Q: How can a small protein grip a site that mixes charged, polar and greasy side chains? The target is a bacterial STAS domain-containing protein, and the binder has 66 residues.

Target: MDPEEILQITSTSDDQNPGWIQVNLAGKLSSDAAKWFRSEINRLLISGYREIDLDLSSLQYIDSFGLAELVPAYLGACEKKGTLRIINPRRLIRHILVSAHLDDVIEIGPAQEK

Starting binder: SNERVLDEYVEDGNVPLALFEDNGEFIVAGDGEEVEFKSEKDARKLFEKKAEQFRKTFKELRKMLQ

Backbone model:
Amino acid sequence: MDPEEILQITSTSDDQNPGWIQVNLAGKLSSDAAKWFRSEINRLLISGYREIDLDLSSLQYIDSFGLAELVPAYLGACEKKGTLRIINPRRLIRHILVSAHLDDVIEIGPAQEK
Amino acid sequence: SNERVLDEYVEDGNVPLALFEDNGEFIVAGDGEEVEFKSEKDARKLFEKKAEQFRKTFKELRKMLQ
């Protein structure tokens, strides 16, 4: 299955904050899509972005493969002297992230209301 | 909002479905949806129904892999 069929990645930058980018995930962060997600984050870091807001407002599900790629993505940003933070997770997604203790490593914002 | 988790359905270490309480409302979250109820009883009915659907789907997948 093509990872673009289960996960959509879009991004928005801001001319007033050139090192910043917001990356929106829609669909499911699982299976081969998780590796594609990490590849896309690496591409953004190579392009010079340093502060990444990972917007999970449209993410419907994350499994263990998706969880396994979040910390390496965060560490990749930190290696470039930047950061990655998670914003707008839906209720179930936030519960999964916190249950995995990712909030001990990555800043995770409040759950998005429906 | 001061939410709490009332129950979750776990499958192979993953959580595809959970039941929440938040500010007096009860929420069933799974399948990319959230459904709100004023009654815990009604929310739990839906939670159990969806959990059973996940169990059936998983059981059928295991049969196909044999």

A: It has to cover nonpolar surface while giving polar groups partners to replace water. The target presents R91, L92 and H95 on a helix, with Y61 and D63 in a nearby loop. All structures and outcomes here are computed, and none is measured. Each mutant is compared with the reference, the best design so far, which is initially the starting binder.

Q: What does E8->K do in the binder's first strand?

A: It is predicted to weaken binding. E8 hydrogen-bonds to target H95, whereas the lysine mutant has no reliable docking position. Lysine reverses the charge and cannot accept a hydrogen bond, which may make it a poor partner for histidine.

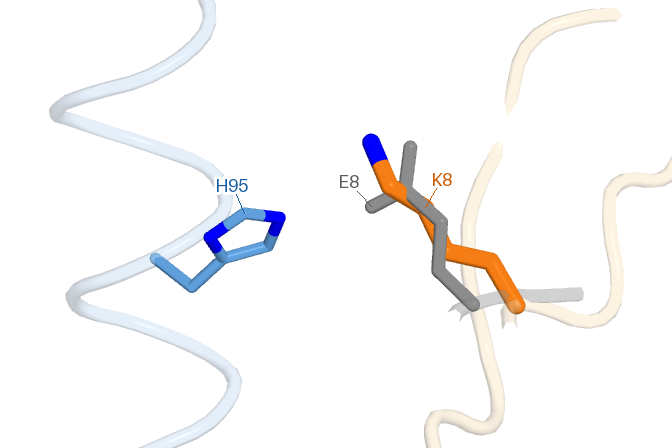
E8->K beside target H95, with the old side chain in gray, the new one in orange and the target in blue. Each close-up shows one of several predicted models, with close polar atoms joined by dashes; the text counts only contacts that most of the models share.

Q: And A29->I, in the third strand?

A: That is a large predicted loss. Alanine only grazes target L92, and with isoleucine the placement of the binder becomes uncertain. A branched side chain may need more room than exists here.

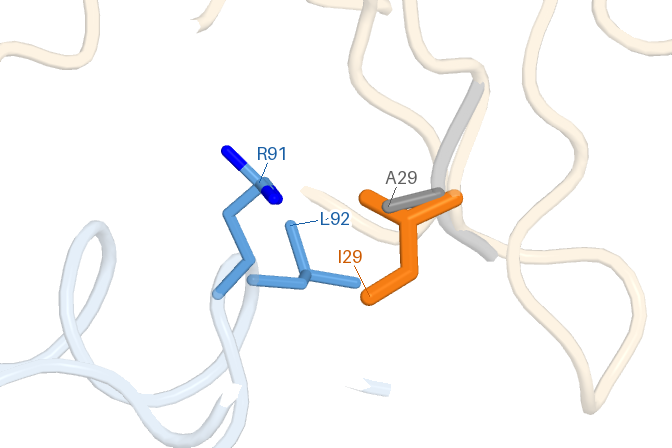
A29->I superimposed on the reference pose, with target R91 and L92.

Q: What about A29->R?

A: The modelled interaction again gets much weaker. The light touch on target L92 gives way to no dependable arrangement. Since both a greasy and a charged replacement fare badly, size is the likely shared problem.

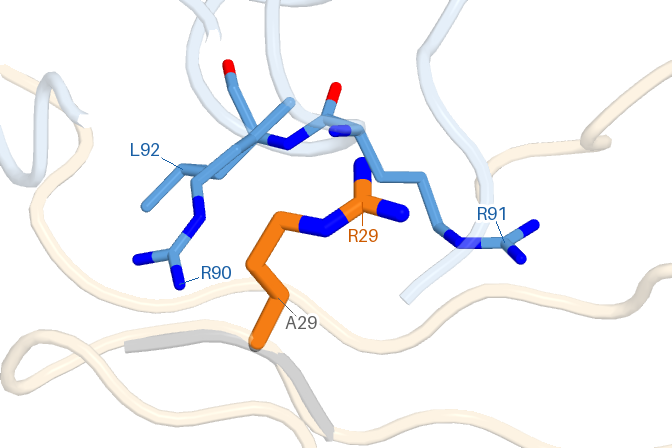
A29->R overlaid on the reference pose, near target R90, R91 and L92.

Q: How does E34->Q fare in the fourth strand?

A: It is predicted to be damaging. E34 lies against target R91, forms a salt bridge with it and hydrogen-bonds to its backbone. Glutamine has nearly the same shape but yields no trustworthy complex, suggesting that the negative charge matters.

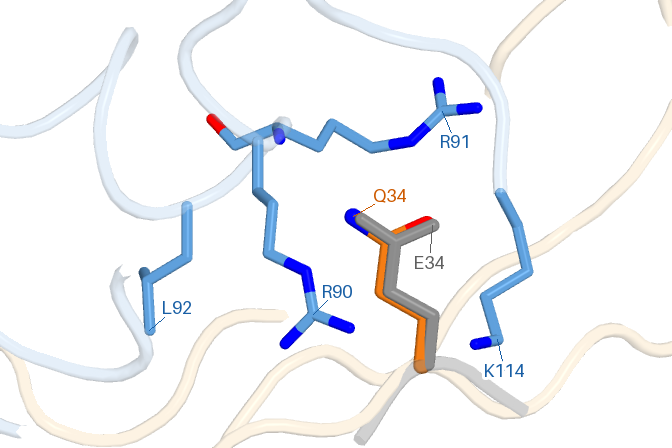
E34->Q placed on the reference pose, with target R90, R91, L92 and K114.

Q: What happens with E8->M?

A: A large loss is predicted. Methionine has no polar tip to reproduce glutamate's hydrogen bond to target H95, and the binder finds no convincing position. Nonpolar bulk seems a poor substitute for that bond.

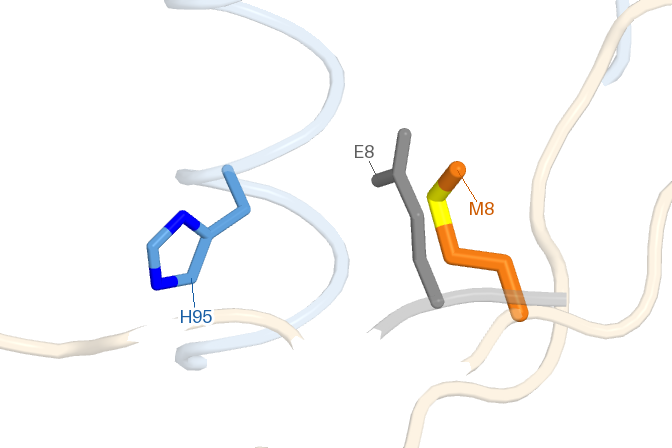
E8->M next to target H95.

Q: What does N14->T do in the loop after the first strand?

A: It is predicted to strengthen binding. Asparagine rests on target D63 and hydrogen-bonds to the backbone of S64. Threonine keeps the D63 contact, adds one with target Y61 and bonds to the backbone of I62 instead. Binder V15 also comes to rest on target H95. The shorter side chain may let the loop settle closer. This mutant becomes the reference.

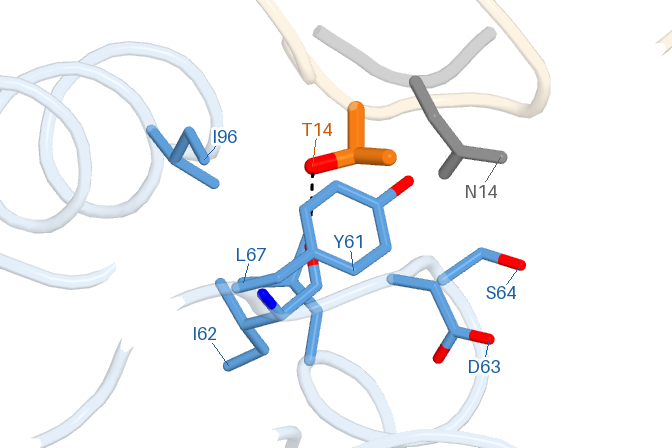
N14->T with target Y61, I62, D63 and S64.

Q: And F20->L, in the second strand?

A: The modelled interaction gets much weaker. Phenylalanine lies across target R91, L92 and H95, while the leucine mutant cannot be placed with confidence. Leucine is hydrophobic too, but probably lacks the broad, flat face needed to cover this patch.

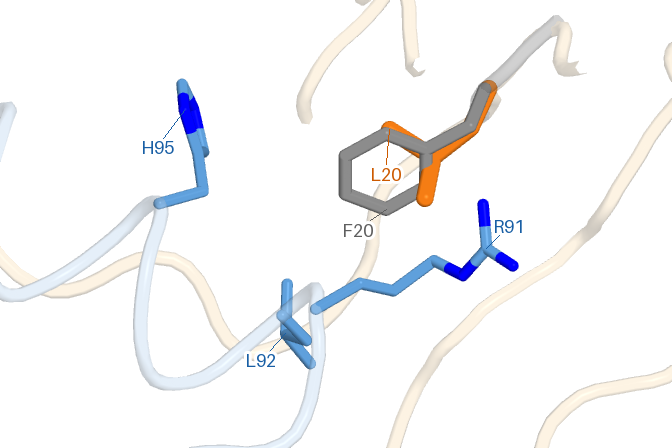
F20->L superimposed on the reference pose, facing target R91, L92 and H95.

Q: What about I27->L, in the third strand?

A: It is a predicted loss. Both residues sit against target R91, so the contacts do not explain it. Isoleucine branches next to the backbone, which generally suits strands and may help here.

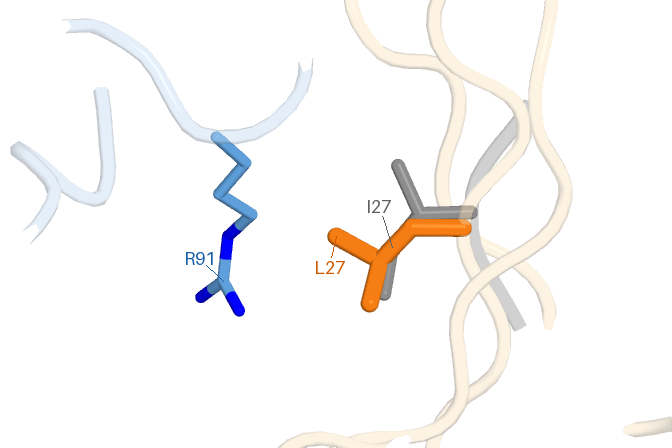
I27->L beside target R91.

Q: What is the outcome of E34->Y?

A: It is predicted to be severely damaging. Glutamate contacts target R91 and pairs with its charge, but tyrosine leaves the docking unresolved. An aromatic ring can stack on arginine, yet here that apparently cannot replace the salt bridge.

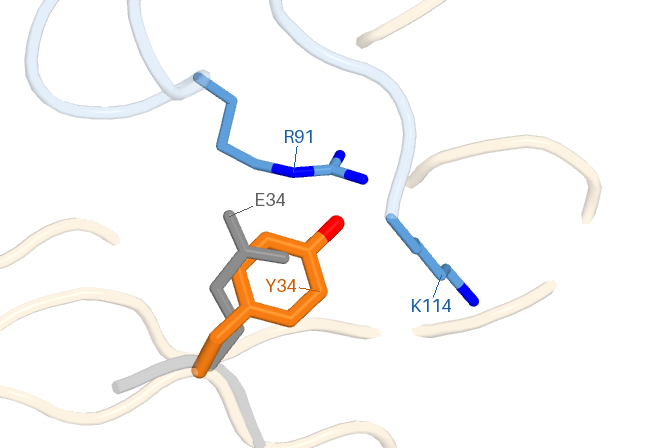
E34->Y overlaid on the reference pose, with target R91 and K114.

Q: How does L61->K fare in the binder's helix?

A: It brings a large predicted gain. Neither leucine nor lysine makes a lasting contact with the target, so the interface offers no explanation. An effect on the binder's own fold or surface charge is possible. The reference now carries N14->T/L61->K.

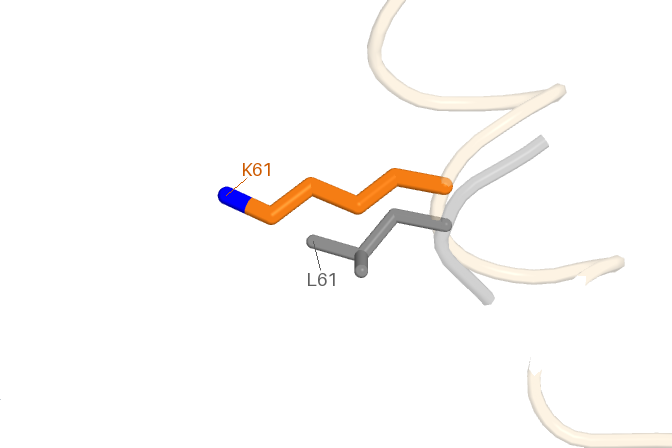
L61->K in the binder, with no target residue close enough to be drawn.

Q: What does F20->W do?

A: It is predicted to weaken binding. Tryptophan still covers target R91, L92 and H95, but binder V15 loses a contact that it makes with target I96 in the reference. The larger ring system may nudge the neighboring loop out of place.

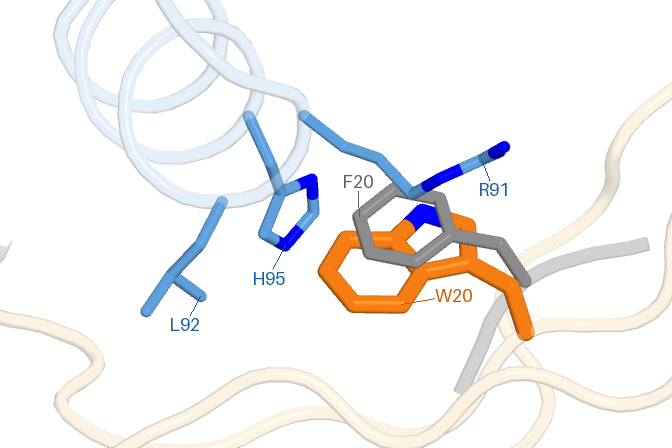
F20->W against target R91, L92 and H95.

Q: And E8->Q?

A: It is predicted to be tolerated, with essentially no change. Glutamine retains the hydrogen bond to target H95. Taken with lysine and methionine, this suggests that the position needs a hydrogen-bond acceptor more than a negative charge. The reference keeps E8.

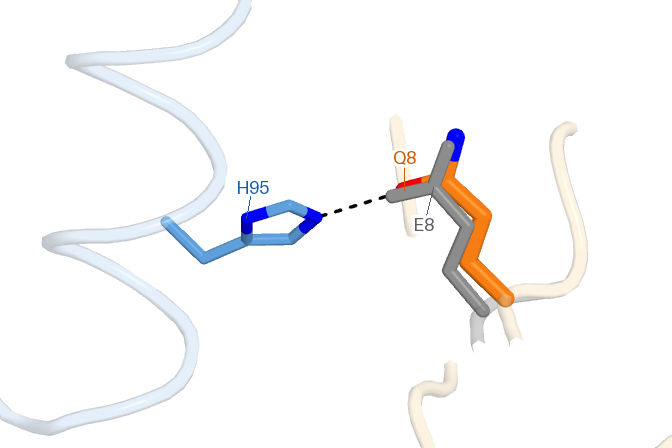
E8->Q beside target H95.

Q: What happens with T14->S?

A: The modelled interaction gets stronger. Serine preserves threonine's contacts with target Y61 and D63 and its bond to the I62 backbone, and adds a hydrogen bond to Y61. The backbone of binder D12 also bonds to target S64. Removing the methyl group may free the hydroxyl to orient better. S14 joins the reference.

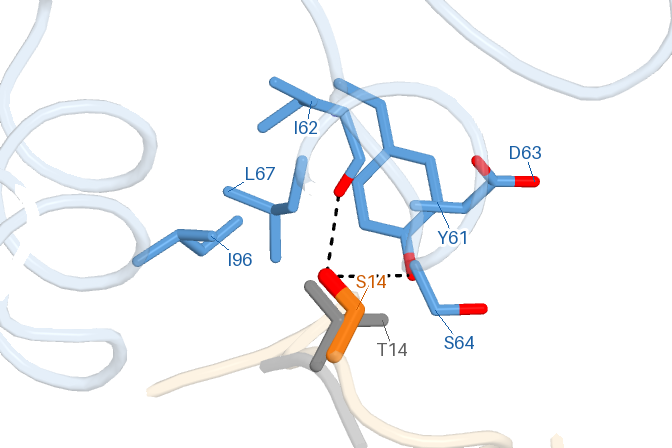
T14->S with target Y61, I62, D63 and S64.

Q: What about G30->F, in the third strand?

A: It is predicted to be advantageous. Like glycine, phenylalanine only brushes target L92, and the new contacts appear next door. Binder D31 forms a salt bridge with target K28, and binder G32 makes a backbone-to-backbone hydrogen bond with target Q60. Replacing flexible glycine may steady the strand and the loop that follows. F30 is carried forward.

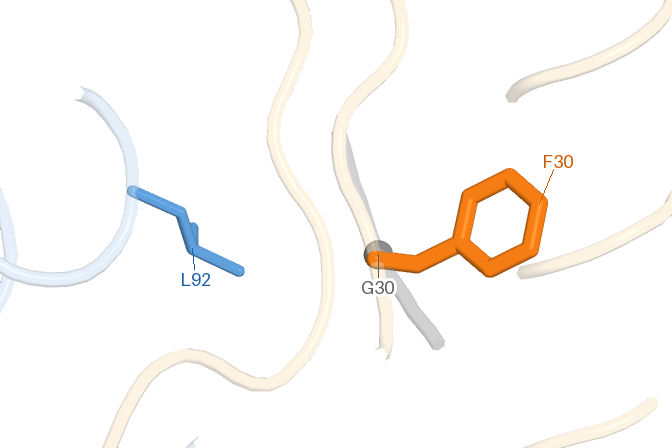
G30->F near target L92.

Q: How does F20->V fare?

A: It is a predicted loss. Valine still touches target R91 but no longer reaches L92 or H95, so it appears too small to span the patch. The contacts do not explain why leucine's loss, against an earlier reference, is larger.

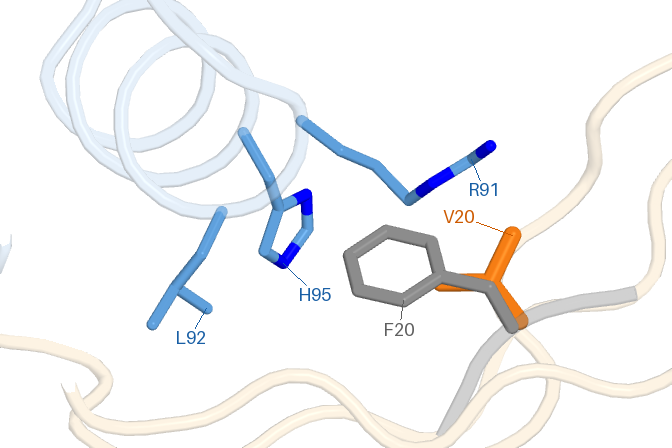
F20->V with target R91, L92 and H95.

Q: And F30->Y?

A: Predicted binding stays about the same. Either ring just skims target L92, and the added hydroxyl finds no partner on the target. That fits an indirect role for this position. The reference retains F30.

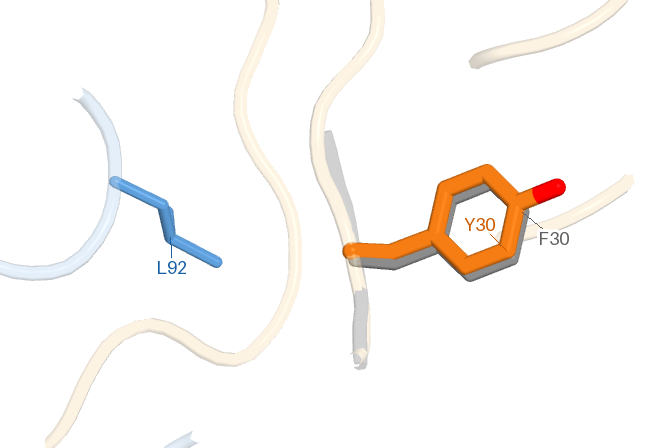
F30->Y near target L92.

Q: What does E34->R do?

A: It is predicted to weaken binding sharply. Glutamate nestles against target R91 in a salt bridge, while the arginine mutant has no credible bound position. Like charges probably repel here, and as with glutamine and tyrosine, the acidic partner for R91 is gone.

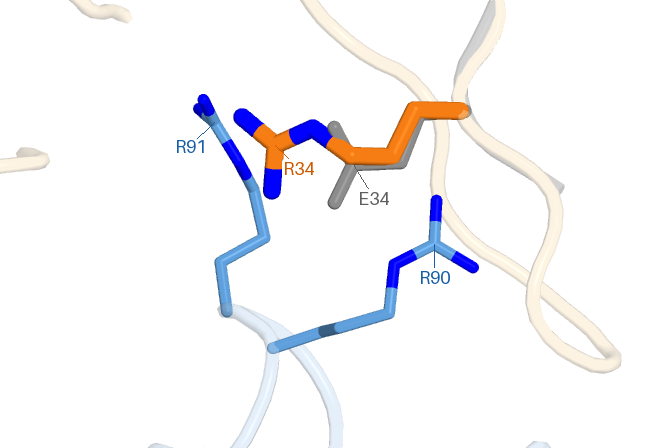
E34->R superimposed on the reference pose, with target R90 and R91.

Q: Which design comes out best overall?

A: The one carrying N14->S/G30->F/L61->K. Its interface is confidently modelled, and it represents a large predicted gain over the start.

Final binder: SNERVLDEYVEDGSVPLALFEDNGEFIVAFDGEEVEFKSEKDARKLFEKKAEQFRKTFKEKRKMLQ

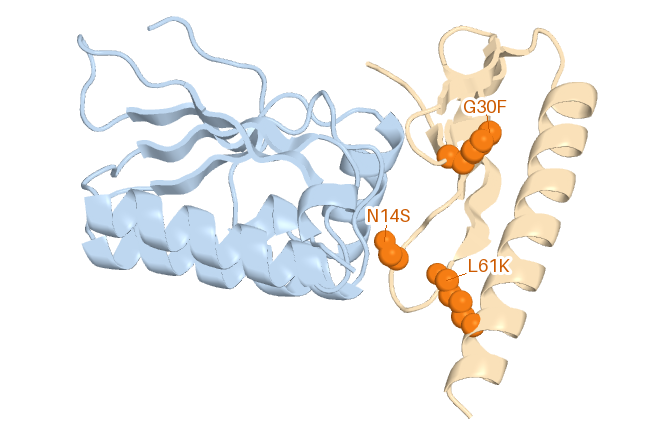
The whole final complex, with the target in pale blue, the binder in pale orange and the side chains that differ from the start as orange spheres.

Q: What does this target want from a binder?

A: The predictions favor acidic and nonpolar side chains together around target R91. Binder E3, D22 and E34 form salt bridges with it, although only E34 is probed by mutation, while I27 and F20 lie against it. Phenylalanine is the preferred size at binder position 20, spanning target R91, L92 and H95. That histidine also takes a hydrogen bond from glutamate or glutamine at binder position 8, and nonpolar contact from binder V5 and V15.

Along the target's Y61 to D63 loop, the predictions favor a small hydroxyl side chain at binder position 14, with serine best. They also favor an aromatic ring at binder position 30 and lysine at 61, both apparently acting indirectly. They argue against enlarging binder A29, removing the charge of E34, swapping I27 for leucine, shrinking or enlarging F20, and placing lysine or methionine at position 8.